Scientist: What surface does this nanobody cover on its target, the ribonuclease VapC from Actinomycetes?

The target sequence is: MIYLDSSALVTLIAERTYAAELRHFLGLRPHRPQGTSTVGFVETVRALDRIGDFPSAMRTLTTEYTEVEVTARVRDRAARLPARVRTLDAIHIASAQVLGPALDCLVTYDKRLLEVARSVGLPAEAPGLA

The starting nanobody is: QVQLQESGGGLVQAGGSLRLSCTASGRTLDDYVMGWFRQAPGKEREFVATVGGDGGDTDYADSVKGRFTISRDNAKNTVYLQMNSLKPEDTAVYYCAATLPFLRGKNLPFFYWGQGTQVTVSS

Here is the predicted structure of the unmutated complex.
């Protein structure tokens, strides 16, 4: 499964910087499920609403992406991450961690989340970012 | 680690009934979403039915609604597909499958699959 945070989803959906690189990266992996956390859905819809012209955002996301639920296990793992990690970033990290062997990679363009993901040994990608 | 084994397939006349079973080993699947899929020769594998971990939240393909019933017995780590009013177009290999318990969505990824059991419906 390819786990995308809200920065990756907004990049792809709103065609931000690196959207072409991200689309190419995903195109090389055509049979891998794509998804995000419950909070990733909320973050993405709210970010697209601020940009505007995305009236079907939640329906599109729930149709095309798998939800990783914020369970008690995700909550407890997220709470144990270092205090310097933002709360939503900790939930993204924990949500990717509970996938275990089912995780192919975590995709994000948030440099802080990318650093944290790599520091805890998750395979993390930001296609196009140097 | 998780192994799924289907049983109960066979040859049956149109209008008949058959009950498929799927037993899991290696791990208890009490909270997993379980499903049945089928593949006819020369066709893509298609969704048949799913059931939630408590035996609720059932879903069915339109082609089988009212004829097929999915159920589970968590004490036996087993999922059933009761197939009634069988038609020749129901002929396929039937696969049992499971997804991770914390995943949700319309197109759930199933990570564990059985080897399949053949169902043949003669006219």
């Amino acid at each position: 499964m390819i786990y995308l945070d809200s920065s990756a989803l907004v990049t792809l959906i709103a065609e931000r910087t690196y959207a072409a690189e991200l689309r190419h990266f995903l195109g090389l992996r055509p049979h891998r499920p794509q998804g995000t956390s419950t909070v990733g859905f909320v973050e993405t819809v709210r970010a697209l609403d601020r940009i505007g012209d995305f009236p079907s955002a939640m329906r599109t996301l729930t149709t095309e992406y798998t939800e990783v639920e914020v369970t008690a296990r995700v909550r407890d793992r997220a709470a144990r991450l270092p205090a310097r990690v933002r709360t939503l970033d900790a939930i993204h990290i924990a949500s990717a961690q509970v996938l275990g062997p089912a995780l192919d990679c975590l995709v994000t363009y948030d440099k802080r989340l990318l650093e944290v993901a790599r520091s805890v040994g998750l395979p993390a990608e930001a296609p196009g970012l140097a | 680690q998780v192994q799924l084994q289907e049983s109960g397939g066979g040859l049956v006349q149109a209008g008949g009934s058959l009950r498929l079973s799927c037993t899991a080993s290696g791990r208890t699947l009490d909270d997993y979403v379980m499903g049945w899929f089928r593949q006819a020769p020369g066709k893509e594998r298609e969704f048949v039915a799913t059931v939630g971990g408590d035996g609720g939240d059932t879903d069915y393909a339109d082609s089988v609604k009212g004829r097929f019933t999915i159920s589970r017995d968590n004490a036996k780590n087993t999922v059933y597909l009761q197939m009634n009013s069988l038609k020749p177009e129901d002929t396929a290999v039937y696969y049992c499958a499971a997804t991770l318990p914390f995943l949700r969505g319309k197109n759930l990824p199933f990570f564990y699959w059985g080897q399949g059991t053949q169902v043949t419906v003669s006219s």

Colleague: It covers the target strand T66 to V68, the loop residue E69, and nearby P33, V98, L99 and A102, using mainly its CDR3 loop. Numbering runs sequentially along each chain, with no antibody scheme. Every effect comes from comparing modelled interfaces, so structures and outcomes alike are computed, not measured.

Scientist: Call the running best the template. Is the binder edit L100I neutral for binding?

Colleague: No, it is predicted to be detrimental. L100 only grazes target L99 and A102, yet with isoleucine the binder cannot be placed reliably. Branching nearer the backbone may disturb the loop. The template stays.

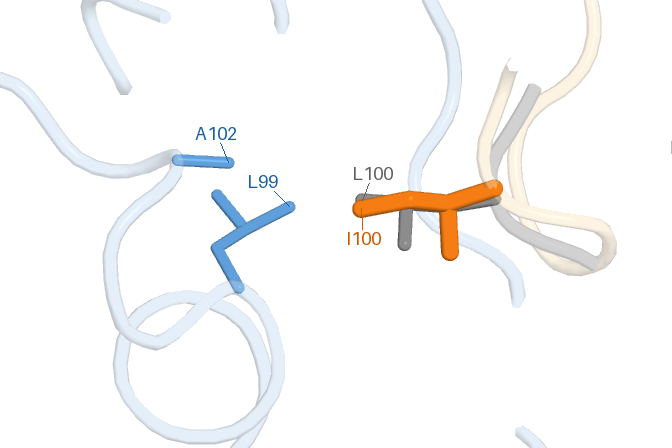
L100I, with the old side chain gray, the new one orange, and target L99 and A102 blue. Throughout, dashed lines are the polar contacts of just the one model drawn; a bond that most other predictions lack is treated as absent in the text.

Scientist: Evaluate the effect of L100I/F102L/K106R on affinity.

Colleague: Predicted affinity falls sharply, and the binding geometry becomes uncertain. In the template, F102 rests against the hydrophobic target residues V68, V98 and L99, while K106 just brushes target T62. Leucine might fill that hydrophobic patch less well, but L100I already hurts alone, and the other edits aren't isolated.

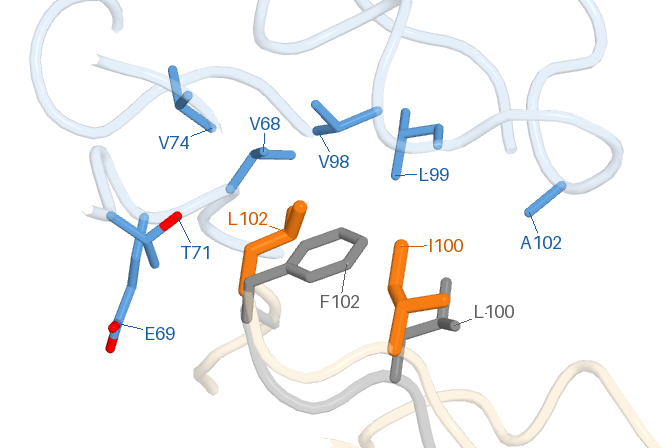
F102L and L100I near target V68, E69, V98, L99 and A102.

Scientist: Would G53S be worth keeping?

Colleague: Yes, predicted binding improves, and this variant becomes the template. Neither residue at this CDR2 position makes a lasting contact with the target, so the contacts don't explain the gain.

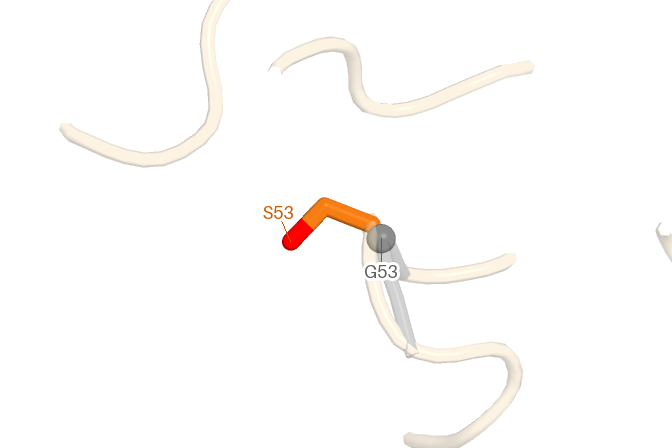
G53S, with the old binder laid onto the new pose and no target residue close enough to draw.

Scientist: Is L100S a neutral change?

Colleague: No, it is predicted to be very harmful. In this template L100 lies against target L99, and the serine variant has no dependable placement. A small polar side chain is probably a poor partner for that leucine.

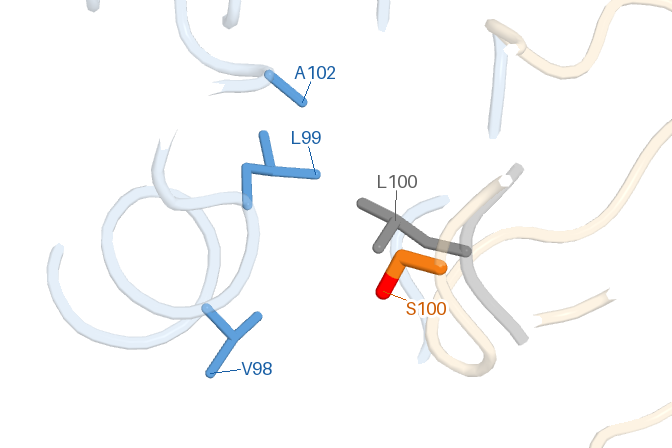
L100S beside target V98, L99 and A102.

Scientist: How does L103N affect affinity?

Colleague: Computed affinity drops steeply. Binder L103 sits against T66 and V68 on the target strand, and with asparagine no clear arrangement emerges. The two side chains are similar in size, which suggests that the trouble is putting a polar amide on a largely nonpolar surface.

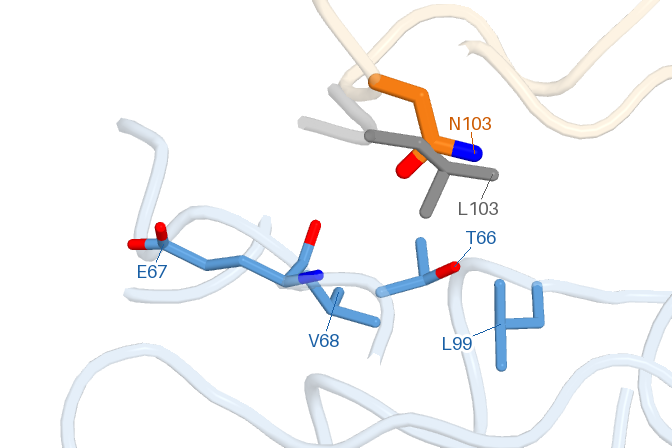
L103N laid onto the earlier pose, with target T66, E67, V68 and L99.

Scientist: If L100Y/F102L/R104N were adopted, would it help binding?

Colleague: No, predicted binding declines greatly, leaving the new contacts uncertain. The template's R104 lies along target E69, forms a salt bridge with it, and makes a backbone hydrogen bond to target E67. Asparagine cannot supply the charge, but both other edits alter residues touching target L99, so the blame can't be divided.

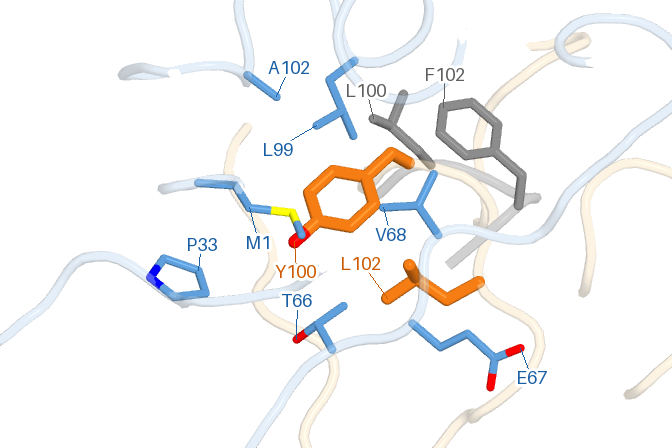
F102L and L100Y with target residues including T66, V68, L99 and A102.

Scientist: Is F102M/L103V/F111L neutral as far as binding goes?

Colleague: No, it is strongly detrimental in the predictions, with no trustworthy pose. Binder F111 covers target M1, P33 and A102, while F102 and L103 share target V68. All three replacements are hydrophobic, so I infer that size and shape matter too.

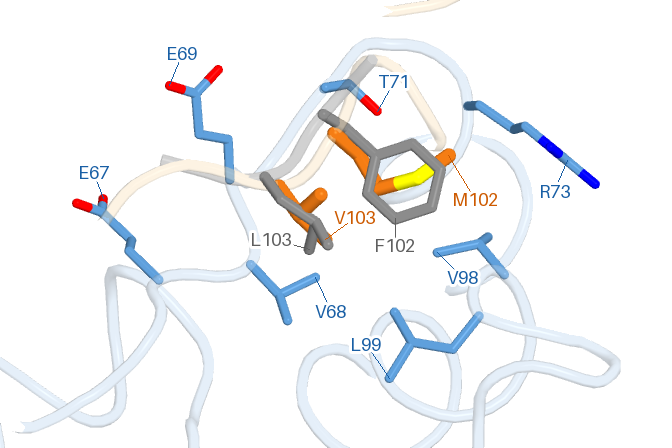
F102M and L103V near target E67, V68, E69, V98 and L99.

Scientist: What does L100E do to affinity?

Colleague: Expected affinity decreases greatly, and the binder's position becomes unclear. Glutamate puts a charge where leucine meets target L99. Shielding a carboxylate from water without a compensating partner is costly, which could account for the loss.

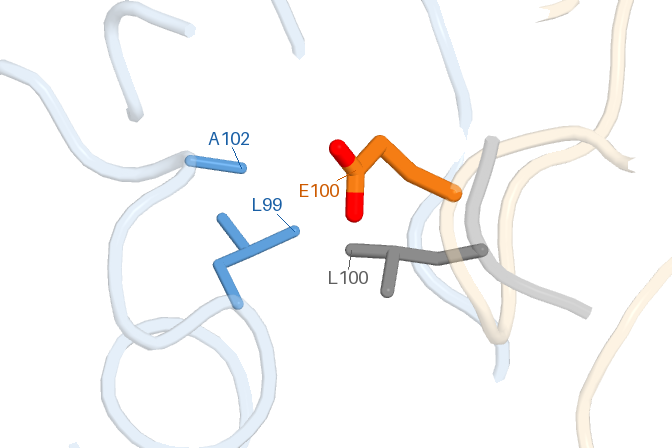
L100E beside target L99 and A102.

Scientist: Would L100P/G105S be worth adopting?

Colleague: Yes, modelled binding improves, and both edits join G53S in the template. P100 gives up the contact with target L99, but S105 meets target T66, where glycine has no stable contact. Elsewhere, binder D31 in CDR1 gains a salt bridge with target R73, and binder K106 settles against target T63. Proline may restrict the loop to a useful shape, though neither edit is tested alone.

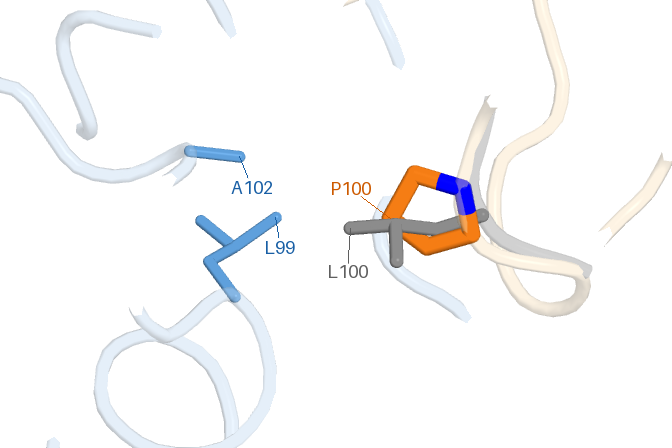
L100P beside target L99 and A102.

Scientist: Does D31L/L103V/F111N leave binding unchanged?

Colleague: No, predicted binding is far weaker, and the variant cannot be positioned with confidence. Leucine cannot keep the salt bridge to target R73, valine has less reach toward target T66 and V68, and asparagine replaces the ring over target M1, P33 and A102. Any of these could contribute.

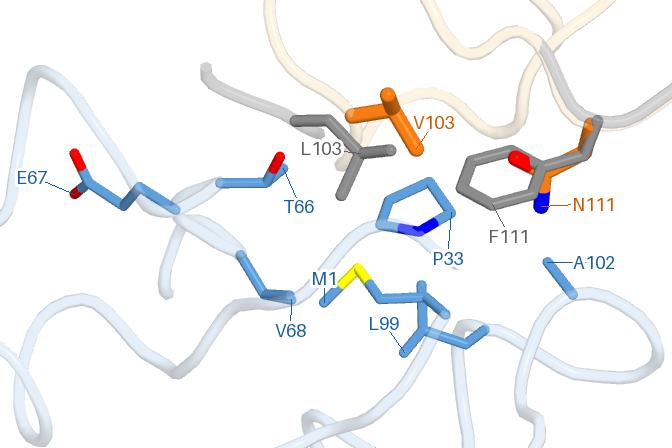
L103V and F111N laid onto the earlier pose, near target M1, P33, T66, V68 and A102.

Scientist: Evaluate V33T for its effect on affinity.

Colleague: Predicted affinity decreases, so the template stays. Neither valine nor threonine at this CDR1 position touches the target consistently, but the salt bridge between binder D31 and target R73 disappears. The effect may be indirect, through a shift in CDR1.

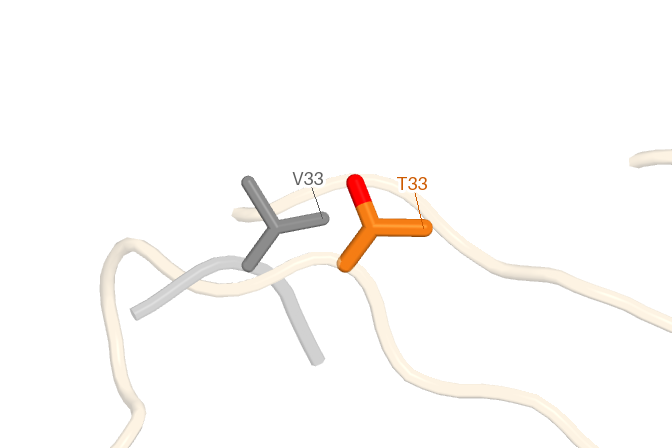
V33T, with no target residue close enough to draw.

Scientist: Would V33T/P100F/K106S be worth keeping?

Colleague: Yes, computed binding improves, and all three enter the template. F100 lies against target L99 and A102, where proline has no persistent contact. S106 trades lysine's packing against target T63 for a hydrogen bond to that residue's backbone. Binder D31 again loses its salt bridge. Since V33T hurts alone, the gain probably comes from the ring covering hydrophobic surface, the new hydrogen bond, or both.

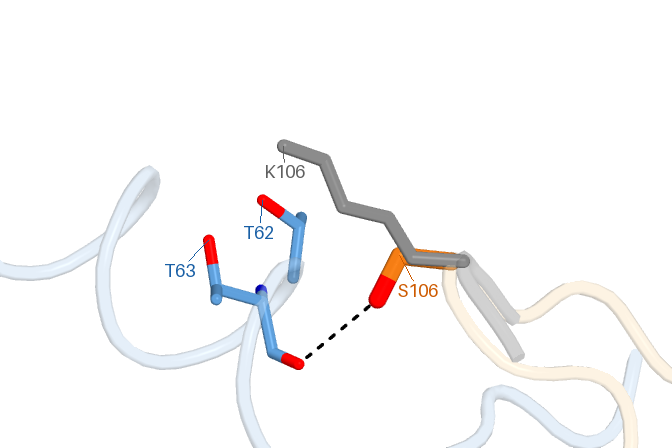
K106S beside target T62 and T63.

Scientist: Is Y112N neutral for binding?

Colleague: No, it is predicted to be highly detrimental, with no reliable placement. Binder Y112 only skims target A102, too little contact to explain such a loss. Tyrosine may instead help support the shape of CDR3.

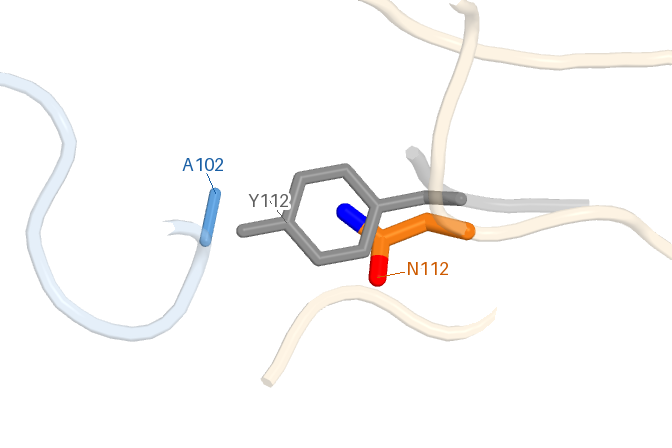
Y112N laid onto the earlier pose, beside target A102.

Scientist: How does affinity respond to F102A/Y112W?

Colleague: Modelled affinity falls a long way. The binder's new A102 keeps the backbone hydrogen bond to target E69 but loses the ring's contacts with target V68, V98 and L99. W112 loses tyrosine's light touch on target A102. The uncovered hydrophobic patch is a plausible cause, although position 112 is sensitive too and may share the blame.

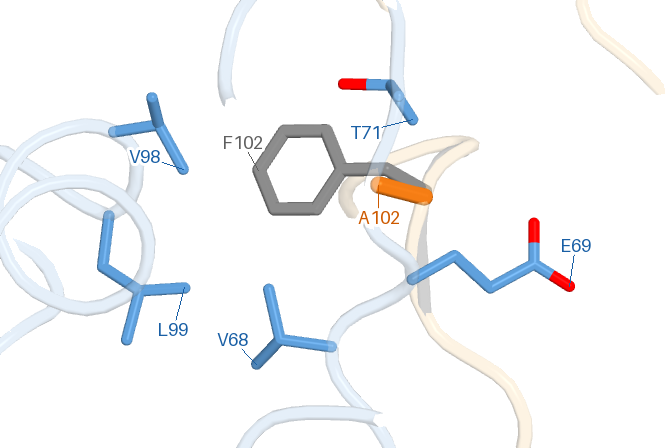
F102A near target V68, E69, T71, V98 and L99.

Scientist: If S105T/P109I were adopted, would it be worth keeping?

Colleague: No, expected binding declines sharply, and the new contacts can't be assigned. In the template, S105 touches target T66, and P109 nestles against target P33 and T66. The branched replacements might crowd that spot, or losing proline might loosen the loop.

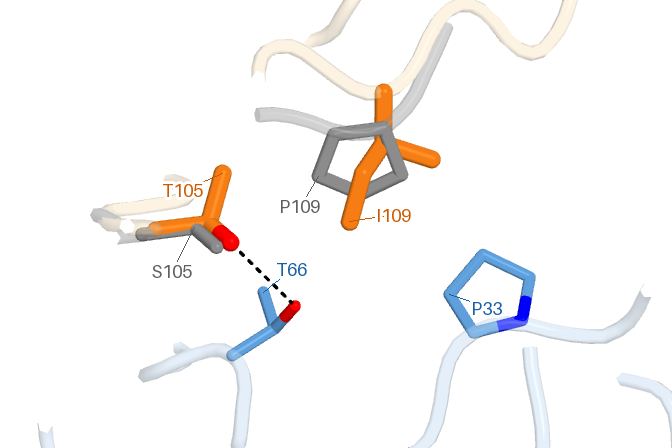
P109I and S105T beside target P33 and T66.

Scientist: Which design is best overall?

Colleague: The template carrying V33T/G53S/L100F/G105S/K106S relative to the start. It is predicted to bind far better than the starting nanobody, and its interface is modelled with confidence.

Its sequence is: QVQLQESGGGLVQAGGSLRLSCTASGRTLDDYTMGWFRQAPGKEREFVATVGSDGGDTDYADSVKGRFTISRDNAKNTVYLQMNSLKPEDTAVYYCAATFPFLRSSNLPFFYWGQGTQVTVSS

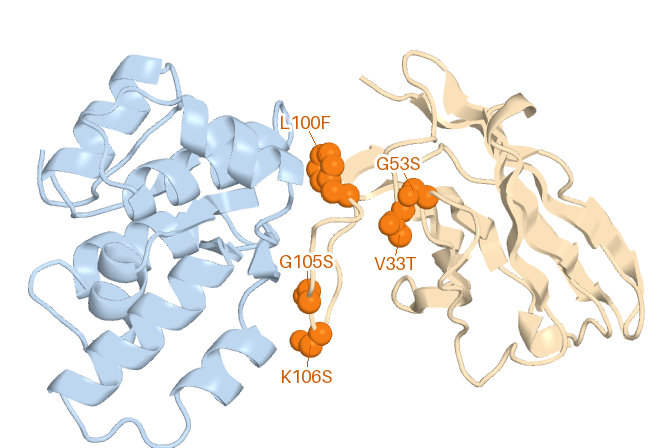
The whole final complex, with the target pale blue, the binder pale orange, and side chains that differ from the start as orange spheres.

Scientist: So what does this target want from a binder?

Colleague: The predictions favor a CDR3 that covers its hydrophobic surface with large nonpolar side chains: F102 on target V68, V98 and L99, L103 on target T66 and V68, F100 on target L99 and A102, and F111 on target M1, P33 and A102.

Around these, the favored design has backbone hydrogen bonds from binder F102 and R104 to target E69 and E67, respectively, with the positive R104 side chain meeting target E69. Compact residues complete the fit: S105 and P109 against target T66, and S106 bonding to the backbone of target T63.

The predictions disfavor asparagine at binder 103 or 112, and serine, glutamate or, less severely, isoleucine at 100. They also favor leaving F102, R104, P109 and F111 alone, though that evidence comes only from combined edits. Away from the contacts, they prefer serine to glycine at binder 53, so positions that barely meet the target, or miss it entirely, still deserve attention.